# Side-chain substitutions in a minibinder against a fumarylacetoacetase-like protein

The target is a fumarylacetoacetase-like C-terminal domain-containing protein from Halobacteria.

Target sequence: MRSLDIDSIGTFVALGGTFSSHQAEKDRTYRWPDFWTLPDAAVISGGDAVVLPPEVDAVNPGAELTAVIGTDIHRASEEEAWDAIEGFTISNDVTATGDWPGWSDPDHPMITGVGYKCLATFSPIRREVTPKRDRSHYQDLSVKVTVDGETSVSGSTSQMDFSIPEMVSFASNVTPLRENDVVALGDPGEPSVTLDEADSVTCSIESVGELTNEVHRL

Starting binder sequence: MKFDTFDEAVDGFDDLMGKGIKTYKEAVEVYNATYEFWDKNYNDLTKAQVFKTLRMLHTLHLLILKLQ

Predicted starting complex, target first:
């Protein structure tokens, strides 16, 4: 099992609106994923701390199956996109959700970018790359988040409204994907336990592994 | 700033990218207007318009990070 070089990730893509649990709680149906990227300044590995600045009072976790790209693709077909995936890891979509004094419009905070997901340490990723299995393997994998040992999210990849080849092909149509780039495929939904007062968070995906980070408030 | 149509969003993006010097504030204003347009309209866009809009958002996001 190889180790991901997080300092060499060229593009860290995140997709949103990909799980049926999110769409069922909204007034609209997502026909296309949301797309954003995480800056390298936000990325940490397992064992590092998620650091909550004093101005951020509400913080959610989100366990995401994350594709690791092994071969360069751009505007790829679904088959080309699947073939380009080396394997899978886990990322945590750490999100500031409360009253957050950013430089963007506080009444209409950006959901994809500059604001509440791009804070330093808010993009933990597991360094171990689990080798790719047949696509059917990923149809129903347990996805869980525990916060200080308490279950916060319990979902499954069966809730994804798009196939993995569809999502990676889609991402490659927005931006070229190169070897060592990653695509986070979305998370199952609303956590029942948040990171606001947490000491530790663990994201677990069946047969892929676990990602654990300490949580420190400044 | 607000874009009501895809053509307005493309024009706003092209106007910004055509400037010799771009400021952080200008980039954020175009980004927010483009994102609001996307959020309101993504189900009504053609496939080509979806990808053009997302590529504009991606370019604007990278520009904003550079200008910070």
């Amino acid at each position: 099992m190889r180790s991901l070089d997080i300092d060499s990730i060229g593009t860290f893509v995140a997709l949103g609106g990909t799980f049926s649990s999110h769409q069922a709680e909204k007034d609209r149906t997502y026909r296309w994923p949301d797309f954003w990227t995480l800056p390298d300044a936000a990325v940490i590995s397992g064992g590092d701390a998620v650091v909550l600045p004093p101005e951020v009072d509400a913080v959610n976790p989100g366990a995401e199956l994350t594709a690791v790209i092994g071969t360069d693709i751009h505007r790829a077909s679904e088959e080309e996109a699947w073939d380009a995936i080396e394997g899978f890891t886990i990322s945590n979509d750490v999100t500031a959700t409360g009253d957050w004094p950013g430089w963007s419009d506080p009444d209409h905070p950006m959901i994809t970018g500059v604001g509440y997901k791009c804070l330093a340490t808010f993009s933990p990723i597991r360094r171990e790359v689990t080798p790719k299995r047949d696509r059917s393997h990923y149809q129903d994998l347990s996805v869980k988040v525990t916060v200080d040992g308490e279950t916060s999210v319990s979902g499954s990849t069966s809730q994804m409204d798009f196939s993995i080849p569809e999502m990676v092909s889609f991402a490659s149509n927005v931006t070229p994907l190169r070897e060592n780039d990653v695509v986070a495929l979305g998370d199952p939904g609303e956590p029942s336990v948040t990171l606001d007062e947490a000491d530790s968070v663990t994201c677990s995906i069946e047969s892929v592994g676990e990602l654990t980070n300490e949580v420190h408030r400044l | 700033m607000k874009f009501d149509t895809f053509d307005e969003a493309v024009d706003g993006f092209d106007d910004l990218m055509g400037k010799g010097i771009k400021t952080y504030k200008e980039a954020v204003e175009v980004y927010n207007a483009t994102y609001e347009f996307w959020d309101k309209n993504y189900n009504d866009l053609t496939k080509a318009q979806v990808f053009k809009t997302l590529r504009m958002l991606h370019t604007l996001h990278l520009l904003i990070l550079k200008l910070q």

All structures and binding outcomes here are computer predictions, not measurements.

## Trial 1: Arg55Ser

Arg55, in the binder's third helix, hydrogen-bonds to the backbone of target Asn173 and rests against Val174, close to the like-charged Arg75. Predicted affinity with Arg55Ser is severely compromised relative to the starting design, which remains the baseline (the best design so far).

Serine loses the hydrogen bond and only grazes Val174, and binder Phe51 also parts from that valine. Arginine's reach apparently outweighs any repulsion from Arg75.

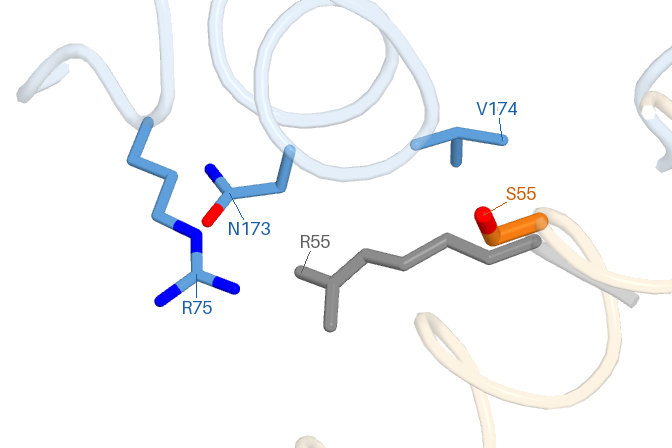
Arg55Ser beside target Arg75, Asn173 and Val174, with the old side chain gray, the new one orange and target residues blue. The close-ups each come from a single predicted structure, whose polar contacts are dashed; the description keeps to bonds found in a majority of the models.

## Trial 2: Phe51Ala

One turn earlier, binder Phe51 lies against Phe170, Asn173 and Val174 on a target helix. The alanine variant has far lower predicted affinity than the baseline and is discarded.

It cannot be placed reliably on the target. A methyl group covers little of this largely nonpolar patch, which suggests that the ring serves as an anchor.

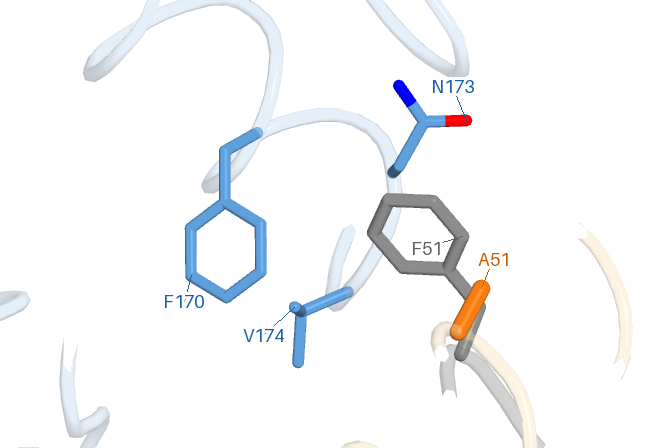
Phe51Ala with target Phe170, Asn173 and Val174.

## Trial 3: Tyr24Ser

Tyr24, in the binder's second helix, only brushes target Trp103. Tyr24Ser is predicted to bind more loosely than the baseline and is not kept.

Serine makes no lasting contact with the target. So faint an original contact does not readily explain the decline.

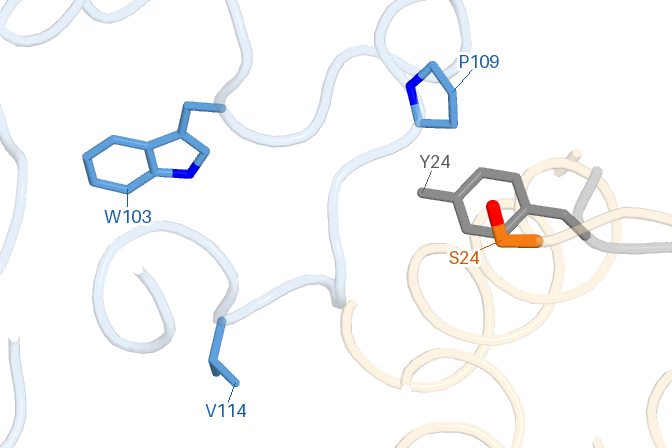
Tyr24Ser with target Trp103, Pro109 and Val114.

## Trial 4: Leu54Ala

Leu54, in the binder's third helix, nestles against target Phe170 and Val174. The Leu54Ala form is expected to grip the target much less tightly, so leucine stays.

Alanine touches target Phe35 instead. Other contacts form nearby, but binder Trp38 and Asn43 lose hydrogen bonds to target Asp34 and Thr29, respectively. Leucine probably fills a hydrophobic space that sets the seating of both helices.

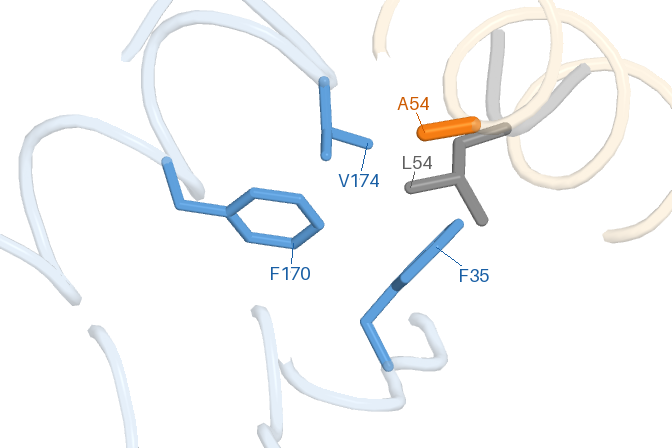
Leu54Ala with target Phe35, Phe170 and Val174.

## Trial 5: Arg55Tyr

An aromatic ring now replaces the binder arginine that meets target Asn173 and Val174 near Arg75. Predicted binding drops steeply, and the baseline is unchanged.

Like serine, tyrosine lacks the backbone hydrogen bond and scarcely reaches Val174, while binder Phe51 again loses that valine. Bulk alone evidently cannot replace a flexible chain with a well-placed donor.

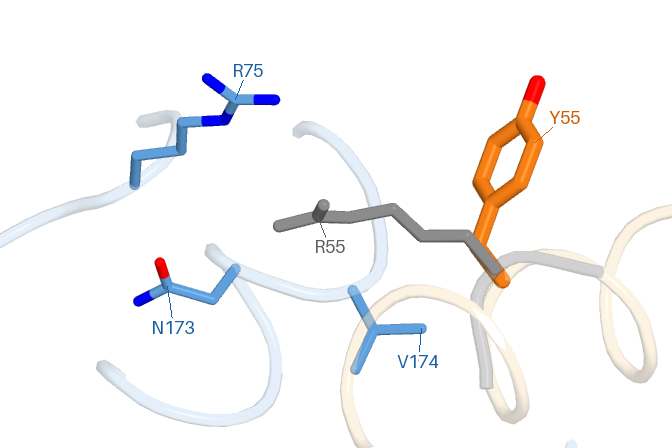
Arg55Tyr with target Arg75, Asn173 and Val174.

## Trial 6: Lys47Arg

Lys47, early in the binder's third helix, leans on Trp32 in a target loop. The Lys47Arg variant is predicted to bind more avidly and becomes the baseline.

Arginine keeps the same partner. Its flat, charged guanidinium group may suit the indole ring, although no new contact accounts for the gain.

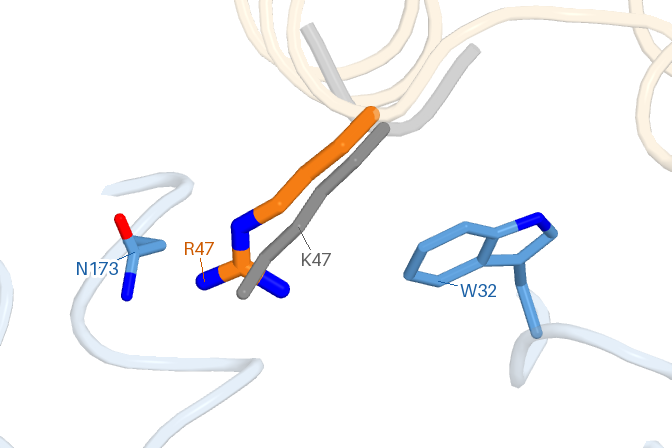
Lys47Arg with target Trp32 and Asn173.

## Trial 7: Asn32Gly

In the new baseline, Asn32 of the binder's second helix hydrogen-bonds to the backbone of target Met110 and to both backbone and side chain of Thr112, while touching Ile111. Predicted affinity with Asn32Gly is compromised, and asparagine is retained.

The binder shifts, leaving glycine in glancing contact with target Trp103 and Ser104. The amide probably helps fix the helix against this loop, and glycine may also destabilize the helix itself.

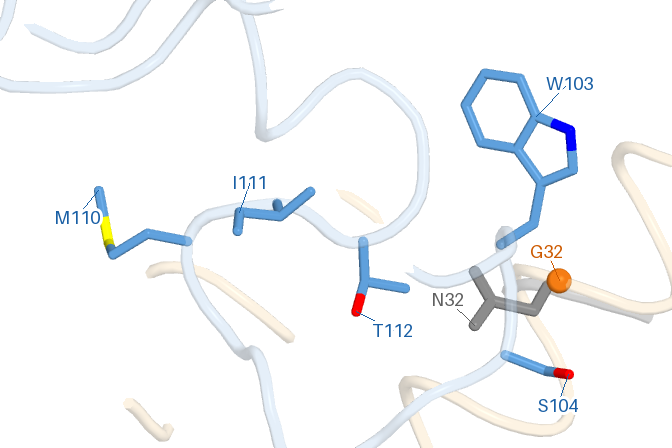
Asn32Gly with target Trp103, Ser104, Met110, Ile111 and Thr112.

## Trial 8: Tyr24Trp + Tyr42Phe + Leu45Ile

Binder Tyr24 now contacts target His108 and Pro109, hydrogen-bonding to the latter's backbone. Binder Tyr42 bonds to the target's Thr29 backbone and lies against Tyr30 and Trp32, while Leu45, in a binder loop, skims target Arg31. The variant's predicted affinity is far lower, and it is set aside.

Trp24 keeps only its packing with Pro109. Phe42 contacts target Arg28, Tyr30 and Trp32, gaining a backbone hydrogen bond to Trp32 but losing the bond to Thr29. Ile45 remains peripheral. The missing tyrosine hydroxyls may matter, but the three effects cannot be separated.

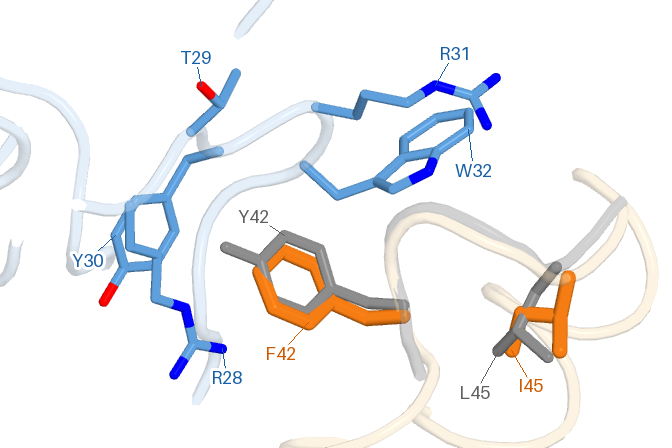
Tyr42Phe and Leu45Ile with target Arg28, Thr29, Tyr30, Arg31 and Trp32.

## Trial 9: Trp38Lys + Phe51His + Arg55Lys

Trp38, in the binder's second helix, hydrogen-bonds to target Asp34, while binder Phe51 and Arg55 share the target patch around Asn173 and Val174. The combination is predicted to bind far more loosely and is rejected.

No dependable binding arrangement emerges. Making two large hydrophobic residues polar while shortening residue 55 plausibly undermines the interface, though no single substitution can be blamed.

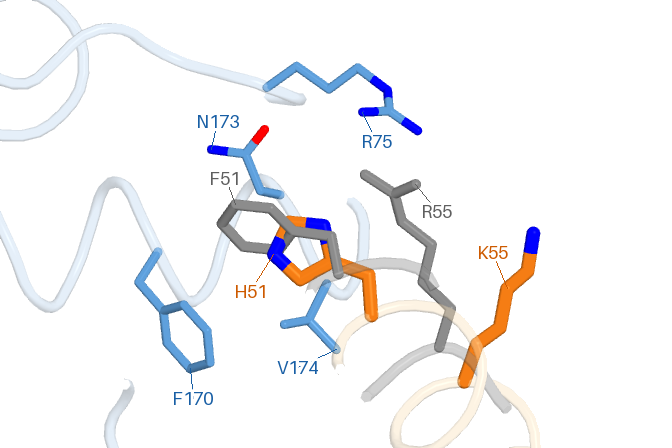
Phe51His and Arg55Lys with target Arg75, Phe170, Asn173 and Val174.

## Trial 10: His61Glu

His61, in the binder's third helix, sits against target Ile111. The His61Glu form is predicted to hold the target much less tightly, so histidine stays.

Glutamate hydrogen-bonds to the backbone and side chain of target Thr37, but both it and binder Asn32 lose contact with Ile111. The new bonds may not repay the cost of drawing a carboxylate out of water.

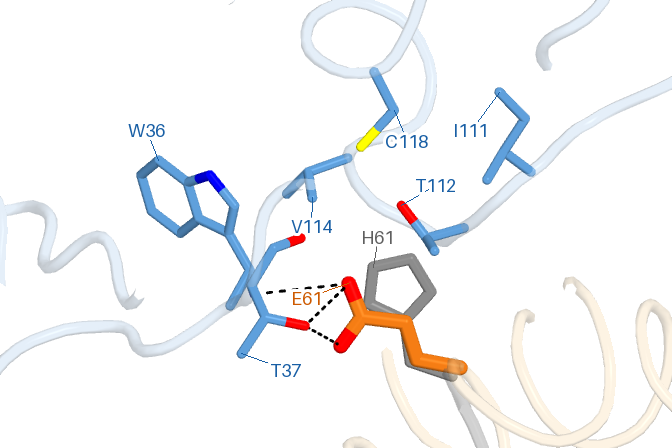
His61Glu with target Trp36, Thr37, Ile111, Thr112, Val114 and Cys118.

## Trial 11: Gly18Ser + Tyr24Phe + Arg55Gln

Gly18, in the binder's first helix, has no regular target partner. Binder Tyr24 engages target His108 and Pro109, and binder Arg55 engages Asn173 and Val174. Modelled binding goes down, and the baseline stands.

Ser18 stays clear of the target, and Phe24 trades its former partners for target Ser104. Gln55 preserves the Asn173 backbone bond and the Val174 contact. That may be why the decline is milder than with serine or tyrosine at 55, although glutamine is not tested alone.

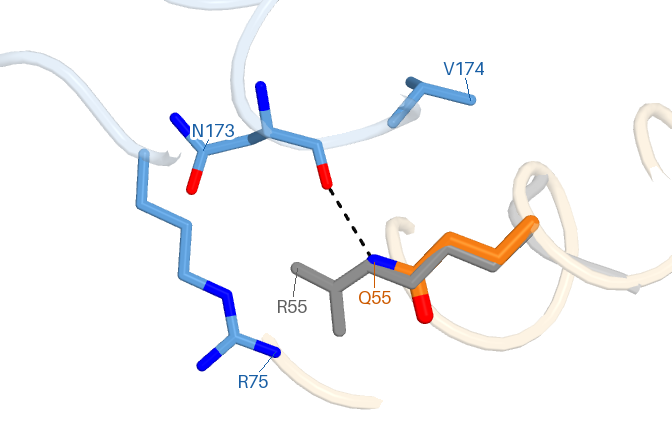
Arg55Gln with target Arg75, Asn173 and Val174.

## Trial 12: Leu54Phe

Binder Leu54 currently sits among target Phe35, Phe170 and Val174. The phenylalanine variant is expected to bind far less avidly and is dropped.

The ring keeps those partners and adds target Asp34, but binder His58 loses its hydrogen bond to target Thr175, and binder Asn43 no longer rests against Arg31. Since alanine also fares badly, the site appears to select for leucine's size and shape.

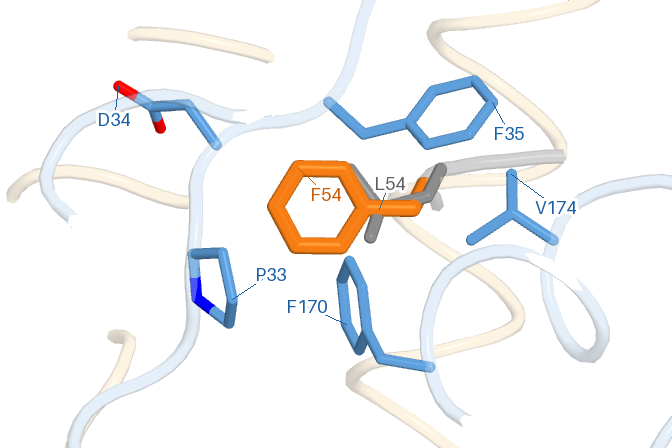
Leu54Phe with target Pro33, Asp34, Phe35, Phe170 and Val174.

## Trial 13: Lys25Glu + Leu45Arg + Val50Gln

Binder Lys25 lightly touches target Pro106, Asp107 and Pro109, and binder Leu45 skims Arg31. Val50, in the binder's third helix, presses against target Trp32. Predicted affinity is badly compromised, and none of the three is kept.

The variant has no trustworthy placement. Glu25 could repel Asp107, Arg45 could repel Arg31, and Gln50 puts a polar group at a hydrophobic contact. Any of these might contribute.

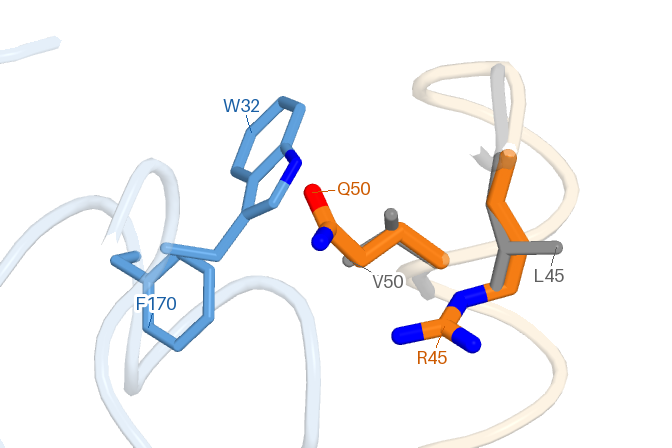
Val50Gln and Leu45Arg, laid onto the earlier design's pose, with target Trp32 and Phe170.

## Trial 14: Tyr35Trp

Tyr35, in the binder's second helix, lies along target Thr112 and Gly113. Predicted affinity is higher with Tyr35Trp, which joins Lys47Arg in the baseline.

Tryptophan keeps Gly113, leaves Thr112 and reaches target Asp34 and Val114. Binder Trp38 and Phe51 also settle against target Trp32. The larger ring probably bridges the two target segments more fully.

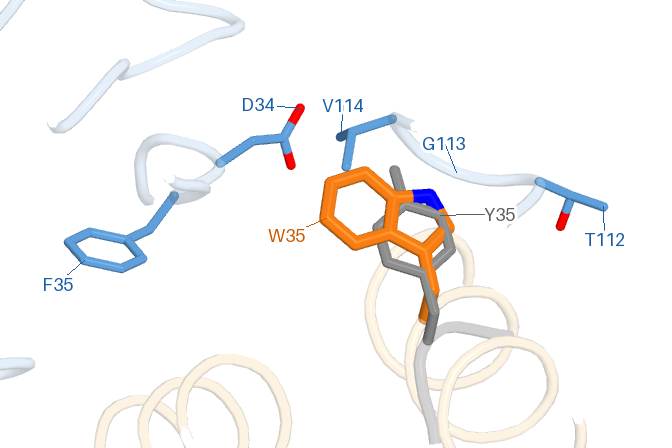
Tyr35Trp with target Asp34, Phe35, Thr112, Gly113 and Val114.

## Trial 15: Tyr24Val + Tyr42Arg + Arg47Lys

Binder Tyr24 still engages target His108 and Pro109, while binder Tyr42 and Arg47 both rest on target Trp32. The combination, which restores the original lysine, is predicted to bind more tightly and is adopted.

Val24 meets target Met110, and Lys47 remains on Trp32. Arg42 lies against target Tyr30, hydrogen-bonds to the Trp32 backbone and forms a salt bridge with Asp34. Elsewhere, binder Val28 and Tyr31 gain contact with target Thr112. The salt bridge is an attractive explanation, but the gain belongs to all three substitutions together.

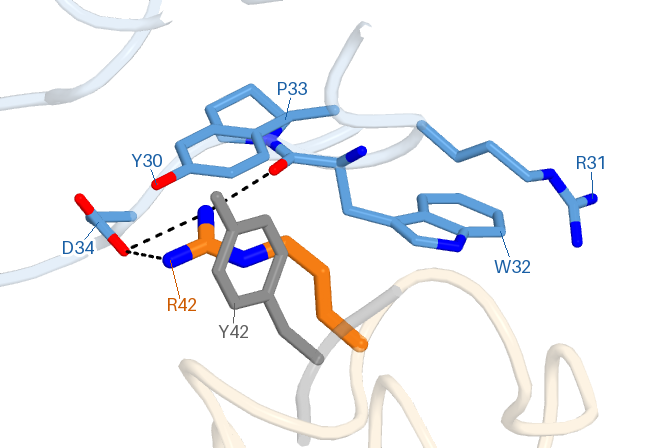
Tyr42Arg with target Tyr30, Arg31, Trp32, Pro33 and Asp34.

## The resulting design

The best design overall carries Tyr24Val + Tyr35Trp + Tyr42Arg. Its interface is modelled with confidence, and its predicted binding far exceeds that of the starting design.

Final binder sequence: MKFDTFDEAVDGFDDLMGKGIKTVKEAVEVYNATWEFWDKNRNDLTKAQVFKTLRMLHTLHLLILKLQ

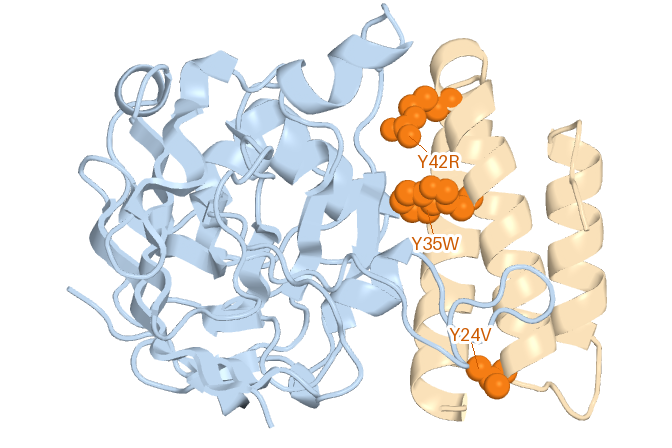
The final complex, with the target pale blue, the binder pale orange and side chains that differ from the start as orange spheres.

## What the target wants

Against target Phe170, Asn173 and Val174, the predictions favor a third helix with an aromatic ring at binder position 51, leucine at 54 and a long hydrogen-bond donor at 55, where arginine does best among those tried. Target Trp32 is covered by binder Trp38, Val50, Phe51 and a long basic residue at 47.

On the binder's second helix, they favor tryptophan at 35, spanning target Asp34 and Val114, and asparagine over glycine at 32. Arginine at 42, paired with Asp34, and valine at 24, beside Met110, are supported only in combination.

The predictions argue against shrinking binder position 51, resizing 54, placing serine at 24, serine or tyrosine at 55, or glutamate at 61. Combinations that make hydrophobic contact residues polar also fare poorly. Added contacts, as Leu54Phe and His61Glu suggest, may count for little when they displace existing ones.